The target is a phosphoesterase from a Deltaproteobacteria bacterium.

Target sequence: MRIGVFSDTHDNLAMIEKGLRVFEKEAIDAVLHLGDFVAPFALRRILGGLKVPLYGVFGNNDGERILLKGIMGDRLRDGPFVVQFGDYRVLLLHELDEALKEVLSSSTLRAVFFGHTHQVFLEKRNGVLFFNPGECCGYLTGKGTIGICDLEKLEAFVIEL

Starting binder sequence: RKHYKLEEALDKFKGEYPDVSVRMIKGNKVSVRMKKSSLKALIPIHKALMKVDPNIEFEIEII

The two are predicted to dock like this:
């Protein structure tokens, strides 16, 4: 089970397109978006470029919540959002702090995916993977990134766009 | 035993977190059912359960 992971796309259609081409080449089974889509037109571009399911959570800059929810239905929610991939359960959150990470490391979850900080983060703790793919948009760091996660091997890495 | 002590620890939070349901499944595994707005309630609950059994493992369900 290979999962494409990106976050904080912030309407950057050029970086979205680059990310979608990478996901196409990486034989992705599903894609996660950890929030801050921002506009419905950007979400529609993402969906139009995917042949696999998209799951997501709202971010702090997602103002058009009704329209975004209307596009994705039950696959977009306020976090926390637990998604099942085969025998694996993963948790989607936009924002994760250290106290909550400590608690979630004592869970049966396979992985916890998050965004918000625009910084890449990757840690295994008690067999649980914690992964932030960084910002797809590149506006804050100067580096647009996306992630690939193998849930069976419990490995993840980022790709700079 | 551990089951009784775990239930006793949880009773202290019953009034504070009415939207969180915690139930022993087996051994050190505990099922937690909660609304999305109650996720942070896991922090004090986890601390309390860790005092009884440091090997507690949560199975989380968002309702």
């Amino acid at each position: 089970m290979r999962i494409g992971v990106f976050s904080d796309t912030h309407d950057n259609l050029a970086m979205i397109e680059k990310g979608l081409r990478v996901f196409e080449k990486e034989a992705i089974d599903a894609v996660l978006h950890l929030g801050d889509f921002v506009a419905p037109f950007a979400l529609r571009r993402i969906l139009g470029g995917l042949k696999v399911p998209l799951y997501g959570v709202f971010g702090n800059n997602d103002g058009e919540r009704i329209l975004l929810k209307g596009i994705m239905g039950d696959r977009l929610r306020d976090g926390p959002f637990v998604v099942q991939f085969g025998d694996y359960r993963v948790l989607l959150l936009h924002e994760l702090d250290e106290a909550l990470k400590e608690v979630l490391s004592s869970s049966t979850l396979r992985a916890v995916f998050f965004g918000h900080t625009h910084q890449v983060f990757l840690e295994k703790r008690n067999g649980v993977l914690f992964f932030n793919p960084g910002e797809c948009c590149g506006y804050l760091t100067g580096k647009g990134t996306i992630g690939i996660c193998d849930l069976e091997k419990l490995e993840a890495f980022v790709i700079e766009l | 035993r551990k089951h009784y002590k775990l239930e006793e620890a949880l009773d202290k939070f019953k009034g504070e977190y009415p939207d969180v349901s915690v139930r022993m499944i087996k051994g050190n595994k505990v099922s937690v059912r909660m609304k999305k707005s109650s996720l942070k309630a896991l922090i004090p609950i986890h601390k309390a359960l860790m005092k009884v059994d440091p090997n507690i493992e949560f199975e989380i369900e968002i309702i």

All structures and binding outcomes described here are computed rather than measured.

## Round 1: Leu42→Phe/Glu61→Asp

Leu42, in the binder's second helix, rests against target Val103, while Glu61, in its third strand, grazes target Arg89. In silico, the variant's affinity declines relative to the starting design, which is kept. The model cannot place the variant reliably, so its contacts are unknown. An aromatic ring may fit poorly beside Val103, although the shorter acid could also contribute.

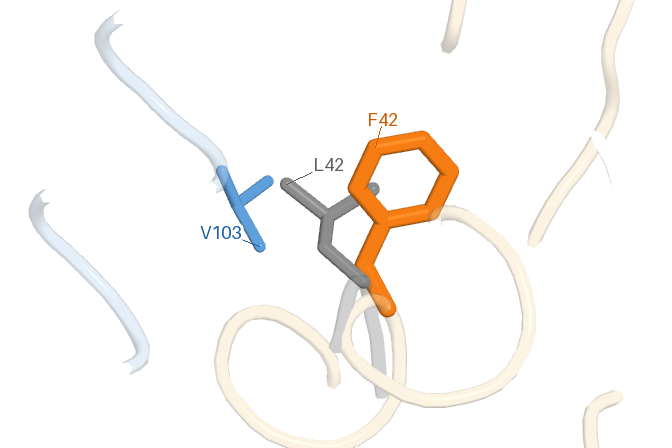
Leu42→Phe beside target Val103, with the old side chain in gray, the new one in orange and target residues in blue. The close-ups each come from a single predicted structure, whose polar contacts are dashed; the discussion ignores those that don't recur across predictions.

## Round 2: Phe58→Lys/Glu59→Arg

Phe58, in the binder's third strand, lies against target Val103, Ser106 and Ser107 and forms backbone hydrogen bonds with Ser106 and Thr108. Neighboring Glu59 brushes target Arg89 and Thr108. The variant is predicted to engage the target far less strongly than the starting design and is dropped. No dependable pose emerges. Plausibly, lysine brings charge into a nonpolar contact, while arginine faces a like charge on Arg89.

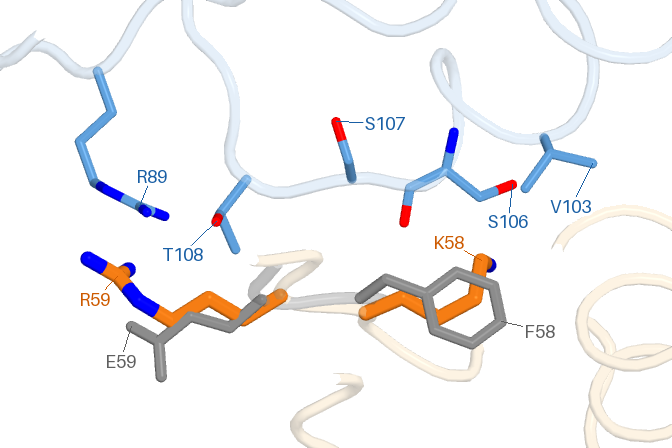
Phe58→Lys/Glu59→Arg overlaid on the earlier pose, with target Arg89, Val103, Ser106, Ser107 and Thr108.

## Round 3: Lys36→Glu/Phe58→Leu

Binder loop residue Lys36 forms a salt bridge with target Asp78 and touches Pro80, while Phe58 covers target Val103, Ser106 and Ser107. Against the target, the variant performs worse in the model than the starting design, which stays. Its placement is uncertain. Glutamate would turn attraction to Asp78 into repulsion, but this round cannot separate that effect from the loss of the ring.

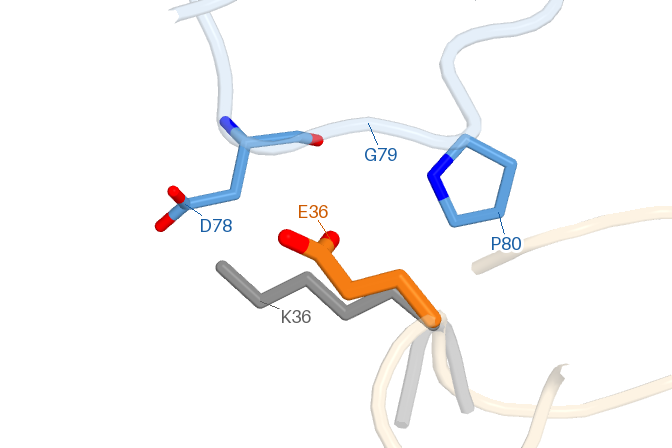
Lys36→Glu overlaid on the earlier pose, with target Asp78, Gly79 and Pro80.

## Round 4: Leu39→Thr/Leu42→Ser

Both leucines belong to the binder's second helix, with Leu39 meeting target Pro80, Leu93 and Leu100, and Leu42 meeting Val103. The edits probably leave the binder holding the target far less tightly, by prediction, and are discarded. The complex is too uncertain to assign contacts. Small polar side chains would cover this hydrophobic patch poorly, and both favor a helix less than leucine does.

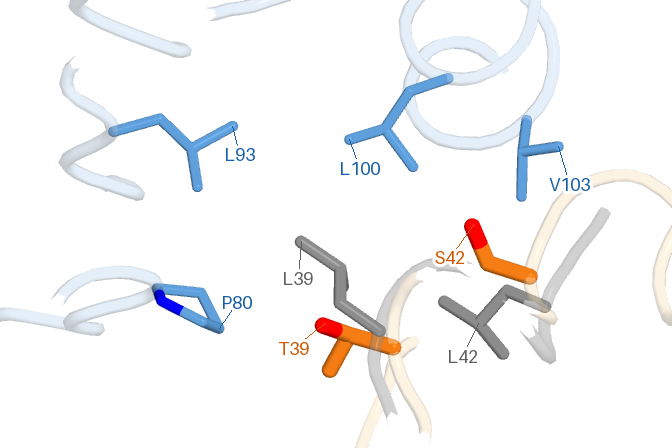
Leu39→Thr/Leu42→Ser overlaid on the earlier pose, with target Pro80, Leu93, Leu100 and Val103.

## Round 5: Ile43→Arg/Glu59→Asp

Ile43, on the same binder helix, sits against target Ala99 and Val103, and Glu59 lies at the fringe of target Arg89 and Thr108. Computed affinity falls below that of the starting design, so neither edit is kept. The model settles on no clear arrangement. A long, charged side chain on a nonpolar surface seems a likelier cause than the shortening of a peripheral acid.

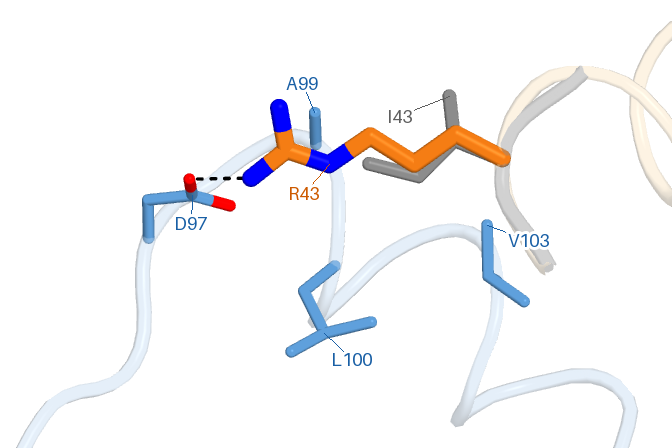
Ile43→Arg with target Asp97, Ala99, Leu100 and Val103.

## Round 6: Leu42→Lys/Glu57→Leu

Binder Leu42 touches target Val103, and Glu57, in the binder's third strand, leans on target Thr108. The variant is predicted to engage the target much more weakly than the starting design and is set aside. No trustworthy pose is available. Charge beside Val103 may be costly, and leucine may suit the polar surroundings of Thr108 poorly.

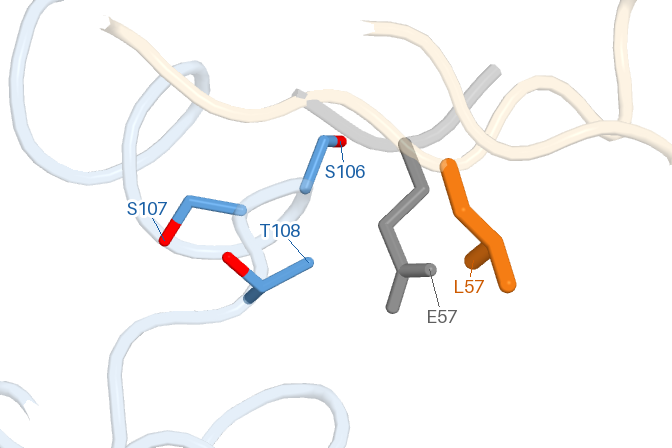
Glu57→Leu overlaid on the earlier pose, with target Ser106, Ser107 and Thr108.

## Round 7: Leu39→Phe/Glu57→Lys

Binder Leu39 occupies the patch formed by target Pro80, Leu93 and Leu100, while Glu57 contacts target Thr108. The variant performs better in the model than the starting design and becomes the best design so far. Phe39 keeps the same partners, and binder Ile43 now also reaches target Leu100. Lys57 gives up the Thr108 contact and skims target Ser105, Ser106, Ser107 and Asn126. The larger ring may fill the hydrophobic patch more completely, though neither edit is tested alone.

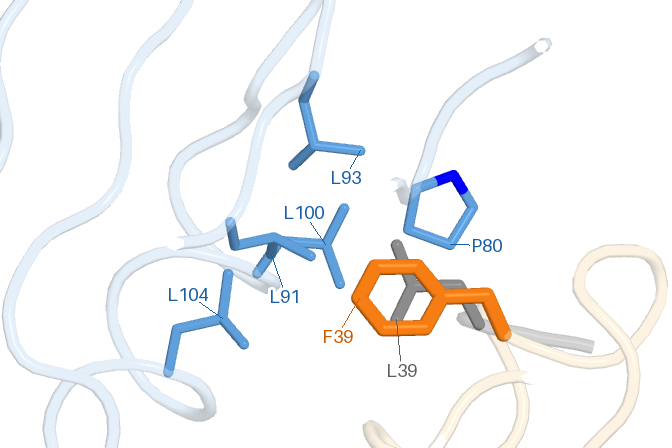
Leu39→Phe with target Pro80, Leu91, Leu93, Leu100 and Leu104.

## Round 8: Lys40→Glu/Lys57→Pro

Lys40, in the binder's second helix, forms a salt bridge with target Asp97 and lies against Leu100. Lys57 only skims target Ser105 to Ser107 and Asn126. The edits probably leave the binder far more loosely bound than the best design so far and are not retained. The variant cannot be positioned with confidence. Glutamate would repel Asp97, and proline could distort the strand just before binder Phe58 bonds to the target backbone.

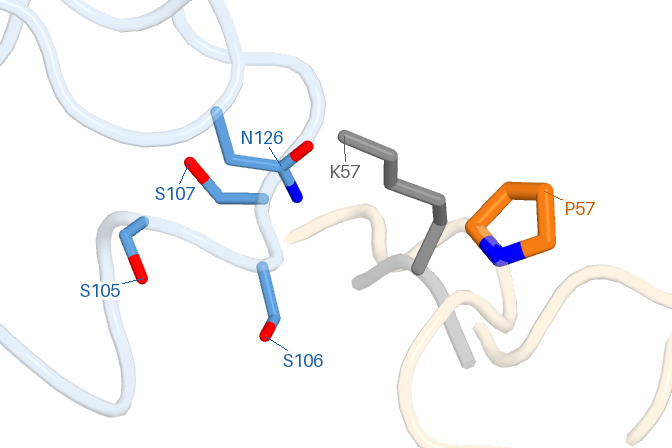
Lys57→Pro overlaid on the earlier pose, with target Ser105, Ser106, Ser107 and Asn126.

## Round 9: Leu42→Trp/Glu59→Gln

Binder Leu42 contacts target Val103, and Glu59 at this stage rests on target Thr108. In silico, affinity declines relative to the best design so far, which stands. Gln59 preserves the Thr108 contact, but Trp42 only grazes target Leu100, Val103 and Leu104. Binder Ile43 loses its contact with Val103, while Lys36 picks up target Gly79. The bulky indole may keep the binder helix from seating closely.

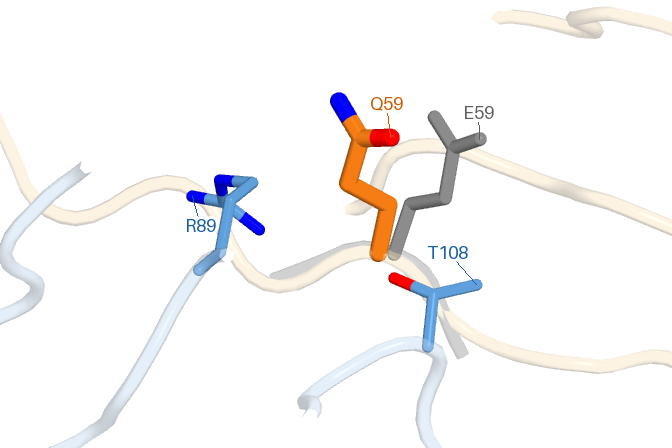
Glu59→Gln with target Arg89 and Thr108.

## Round 10: Lys29→Gln/Phe39→His

Lys29, in the binder's second strand, touches target Thr108, and Phe39 covers target Pro80, Leu93 and Leu100. The variant is predicted to engage the target less strongly than the best design so far and is dropped. Gln29 makes no lasting contact, and His39 retains only Pro80. Binder Lys36, Ile43 and Glu59 also lose contact with target Pro80, Leu100 and Thr108, respectively. Position 39 appears to need hydrophobicity, which a polar ring supplies poorly, though the edit at 29 may share the cost.

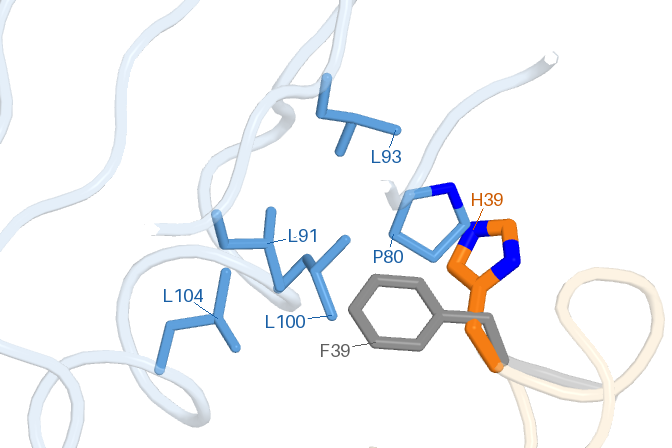
Phe39→His with target Pro80, Leu91, Leu93, Leu100 and Leu104.

## Round 11: Lys40→Arg/Ile56→Val

Binder Lys40 pairs with target Asp97 and touches Leu100, while loop residue Ile56 just reaches target Ser106. The variant performs better in the model than the best design so far, and both edits are carried forward. Arg40 and Val56 keep their predecessors' contacts, while binder Phe58 and Glu59 lose their packing against target Ser107 and Thr108, respectively. Arginine's guanidinium group may pair more favorably with the aspartate, but the contacts themselves do not explain the gain.

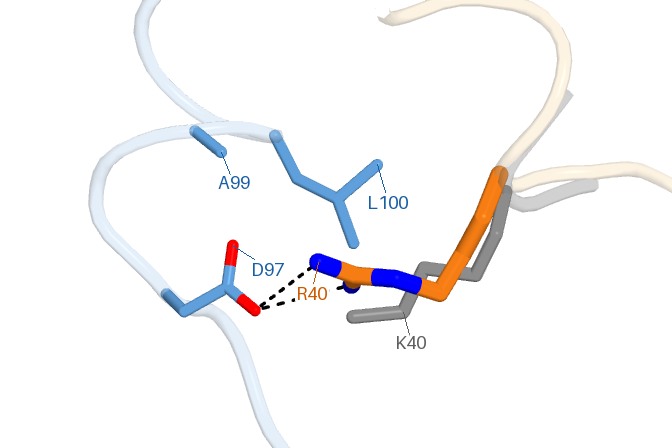
Lys40→Arg with target Asp97, Ala99 and Leu100.

## Round 12: Met24→Leu/Phe58→Leu

Met24, in the binder's first strand, has no persistent target contact. Phe58 now lies against target Ser106 and keeps its backbone bonds with Ser106 and Thr108. The edits probably leave the binder more tightly bound, and this variant becomes the best design so far.

Leu24 remains off the interface. Leu58 preserves the backbone pairing, loses a further hydrogen bond to Thr108 and settles against target Ser107. Binder His46 trades packing on target Glu102 for Ser106. The smaller side chain may let His46 sit closer, or Leu24 may help the fold. The result also points to Lys36→Glu as the likelier liability in round 3.

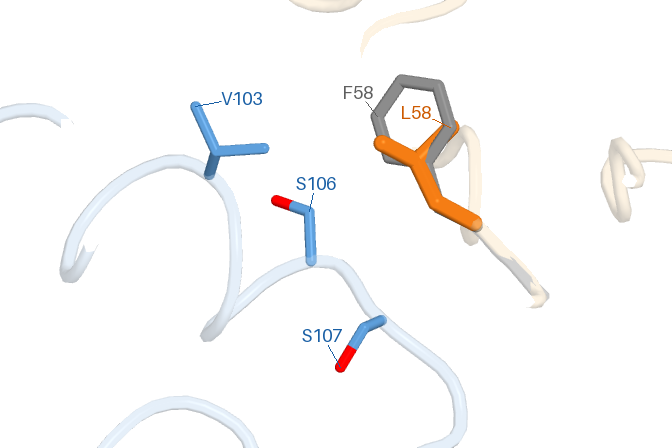
Phe58→Leu with target Val103, Ser106 and Ser107.

## Round 13: Ala9→Glu/Ser21→Gln

Ala9, in the binder's first helix, and Ser21, in its first strand, make no sustained contact with the target. Computed affinity is on par with the best design so far, which is retained. Neither new side chain engages the target, which likely explains the lack of effect.

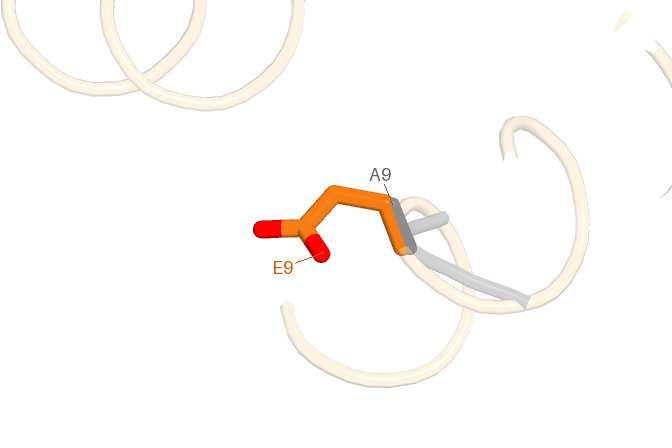
Ala9→Glu, with no target residue close enough to be drawn.

## Round 14: Lys36→Pro/Ser38→Ala

In the binder loop, Lys36 bridges to target Asp78 and touches Pro80, whereas Ser38 has no regular partner on the target. The variant is predicted to engage the target about as strongly as the best design so far and is not adopted. Pro36 merely brushes target Gly79 and Pro80, and Ala38 stays clear. The salt bridge thus seems dispensable, suggesting that an acid at 36 is harmful mainly through repulsion.

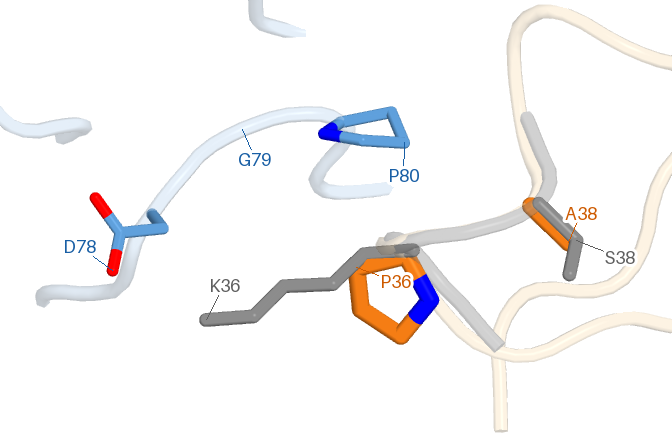
Lys36→Pro/Ser38→Ala with target Asp78, Gly79 and Pro80.

## Round 15: Leu58→Tyr/Glu61→Gly

Binder Leu58 touches target Ser107 and pairs its backbone with Ser106 and Thr108, while Glu61 grazes target Arg89. In the model, the variant performs on par with the best design so far, so that design stays. Tyr58 keeps the backbone pairing and spreads over target Val103, Ser106 and Ser107, and Gly61 still just reaches Arg89. However, binder His46 loses both its hydrogen bond and its packing with Ser106. These gains and losses may cancel.

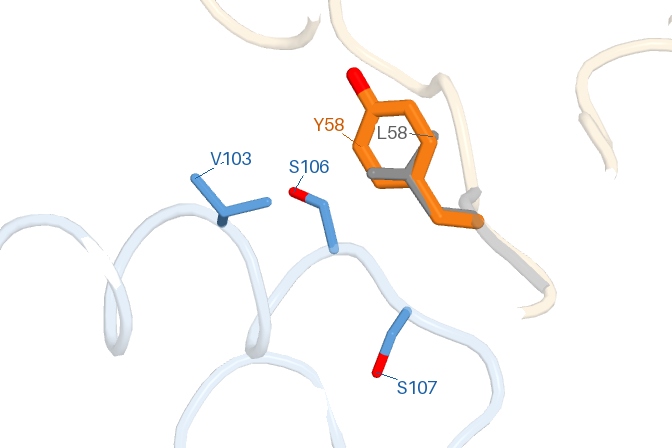
Leu58→Tyr with target Val103, Ser106 and Ser107.

## Round 16: Glu59→Arg/Ile62→Glu

In the binder's third strand, Glu59 lightly touches target Arg89 and Thr108, and Ile62 rests on target Pro80. The edits probably leave the binder less tightly bound than the best design so far and are discarded. Arg59 presses against the like-charged Arg89, and Glu62 no longer holds any target contact. Binder Ile63 takes over Pro80 and gains a backbone hydrogen bond to target Arg77, apparently too little to offset the repulsion and the loss of isoleucine at 62.

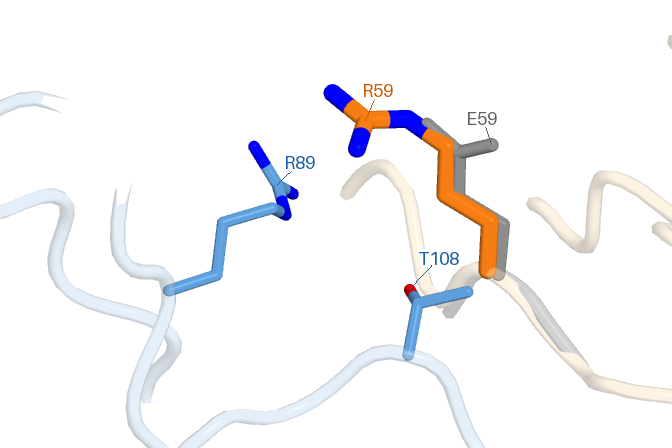
Glu59→Arg with target Arg89 and Thr108.

## The final design

The best design overall comes from round 12 and carries Met24→Leu/Leu39→Phe/Lys40→Arg/Ile56→Val/Glu57→Lys/Phe58→Leu. It is predicted to bind far better than the starting design, with a confidently modelled interface.

Final binder sequence: RKHYKLEEALDKFKGEYPDVSVRLIKGNKVSVRMKKSSFRALIPIHKALMKVDPNVKLEIEII

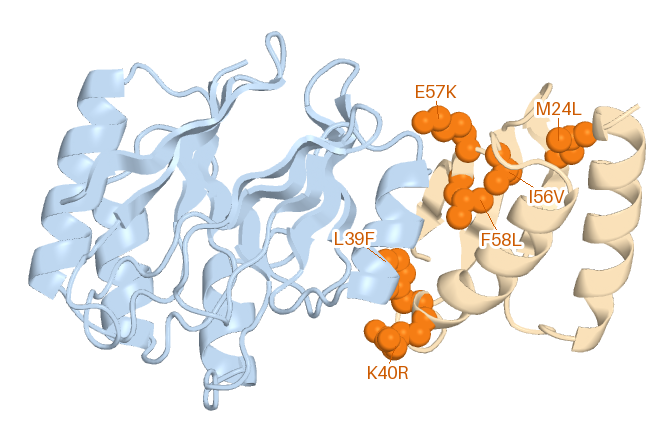
The whole final complex, with the target in pale blue, the binder in pale orange and side chains that differ from the start as orange spheres.

The predictions favor a binder helix with a hydrophobic face: phenylalanine at 39 against target Pro80 and Leu100, isoleucine at 43 against Ala99, Leu100 and Val103, and leucine at 42, where every variant carrying a replacement fares worse. Beside these, they favor a positive residue at 40, arginine in the best design, to pair with target Asp97, and His46 reaching target Ser106.

The binder's third strand supplies backbone hydrogen bonds, from position 58 to target Ser106 and Thr108 and from Ile60 to Arg89. Leucine, phenylalanine and tyrosine are all accommodated at 58, and Ile62 adds a nonpolar contact with target Pro80. Lys36 pairs with target Asp78 but appears replaceable.

Because edits come in pairs, individual liabilities are inferred. The predictions disfavor polar or charged side chains at binder positions 39, 42, 43, 58 and 62, aromatic bulk at 42, acids at 36 and 40 facing the target's aspartates, arginine at 59 beside target Arg89, and proline at 57.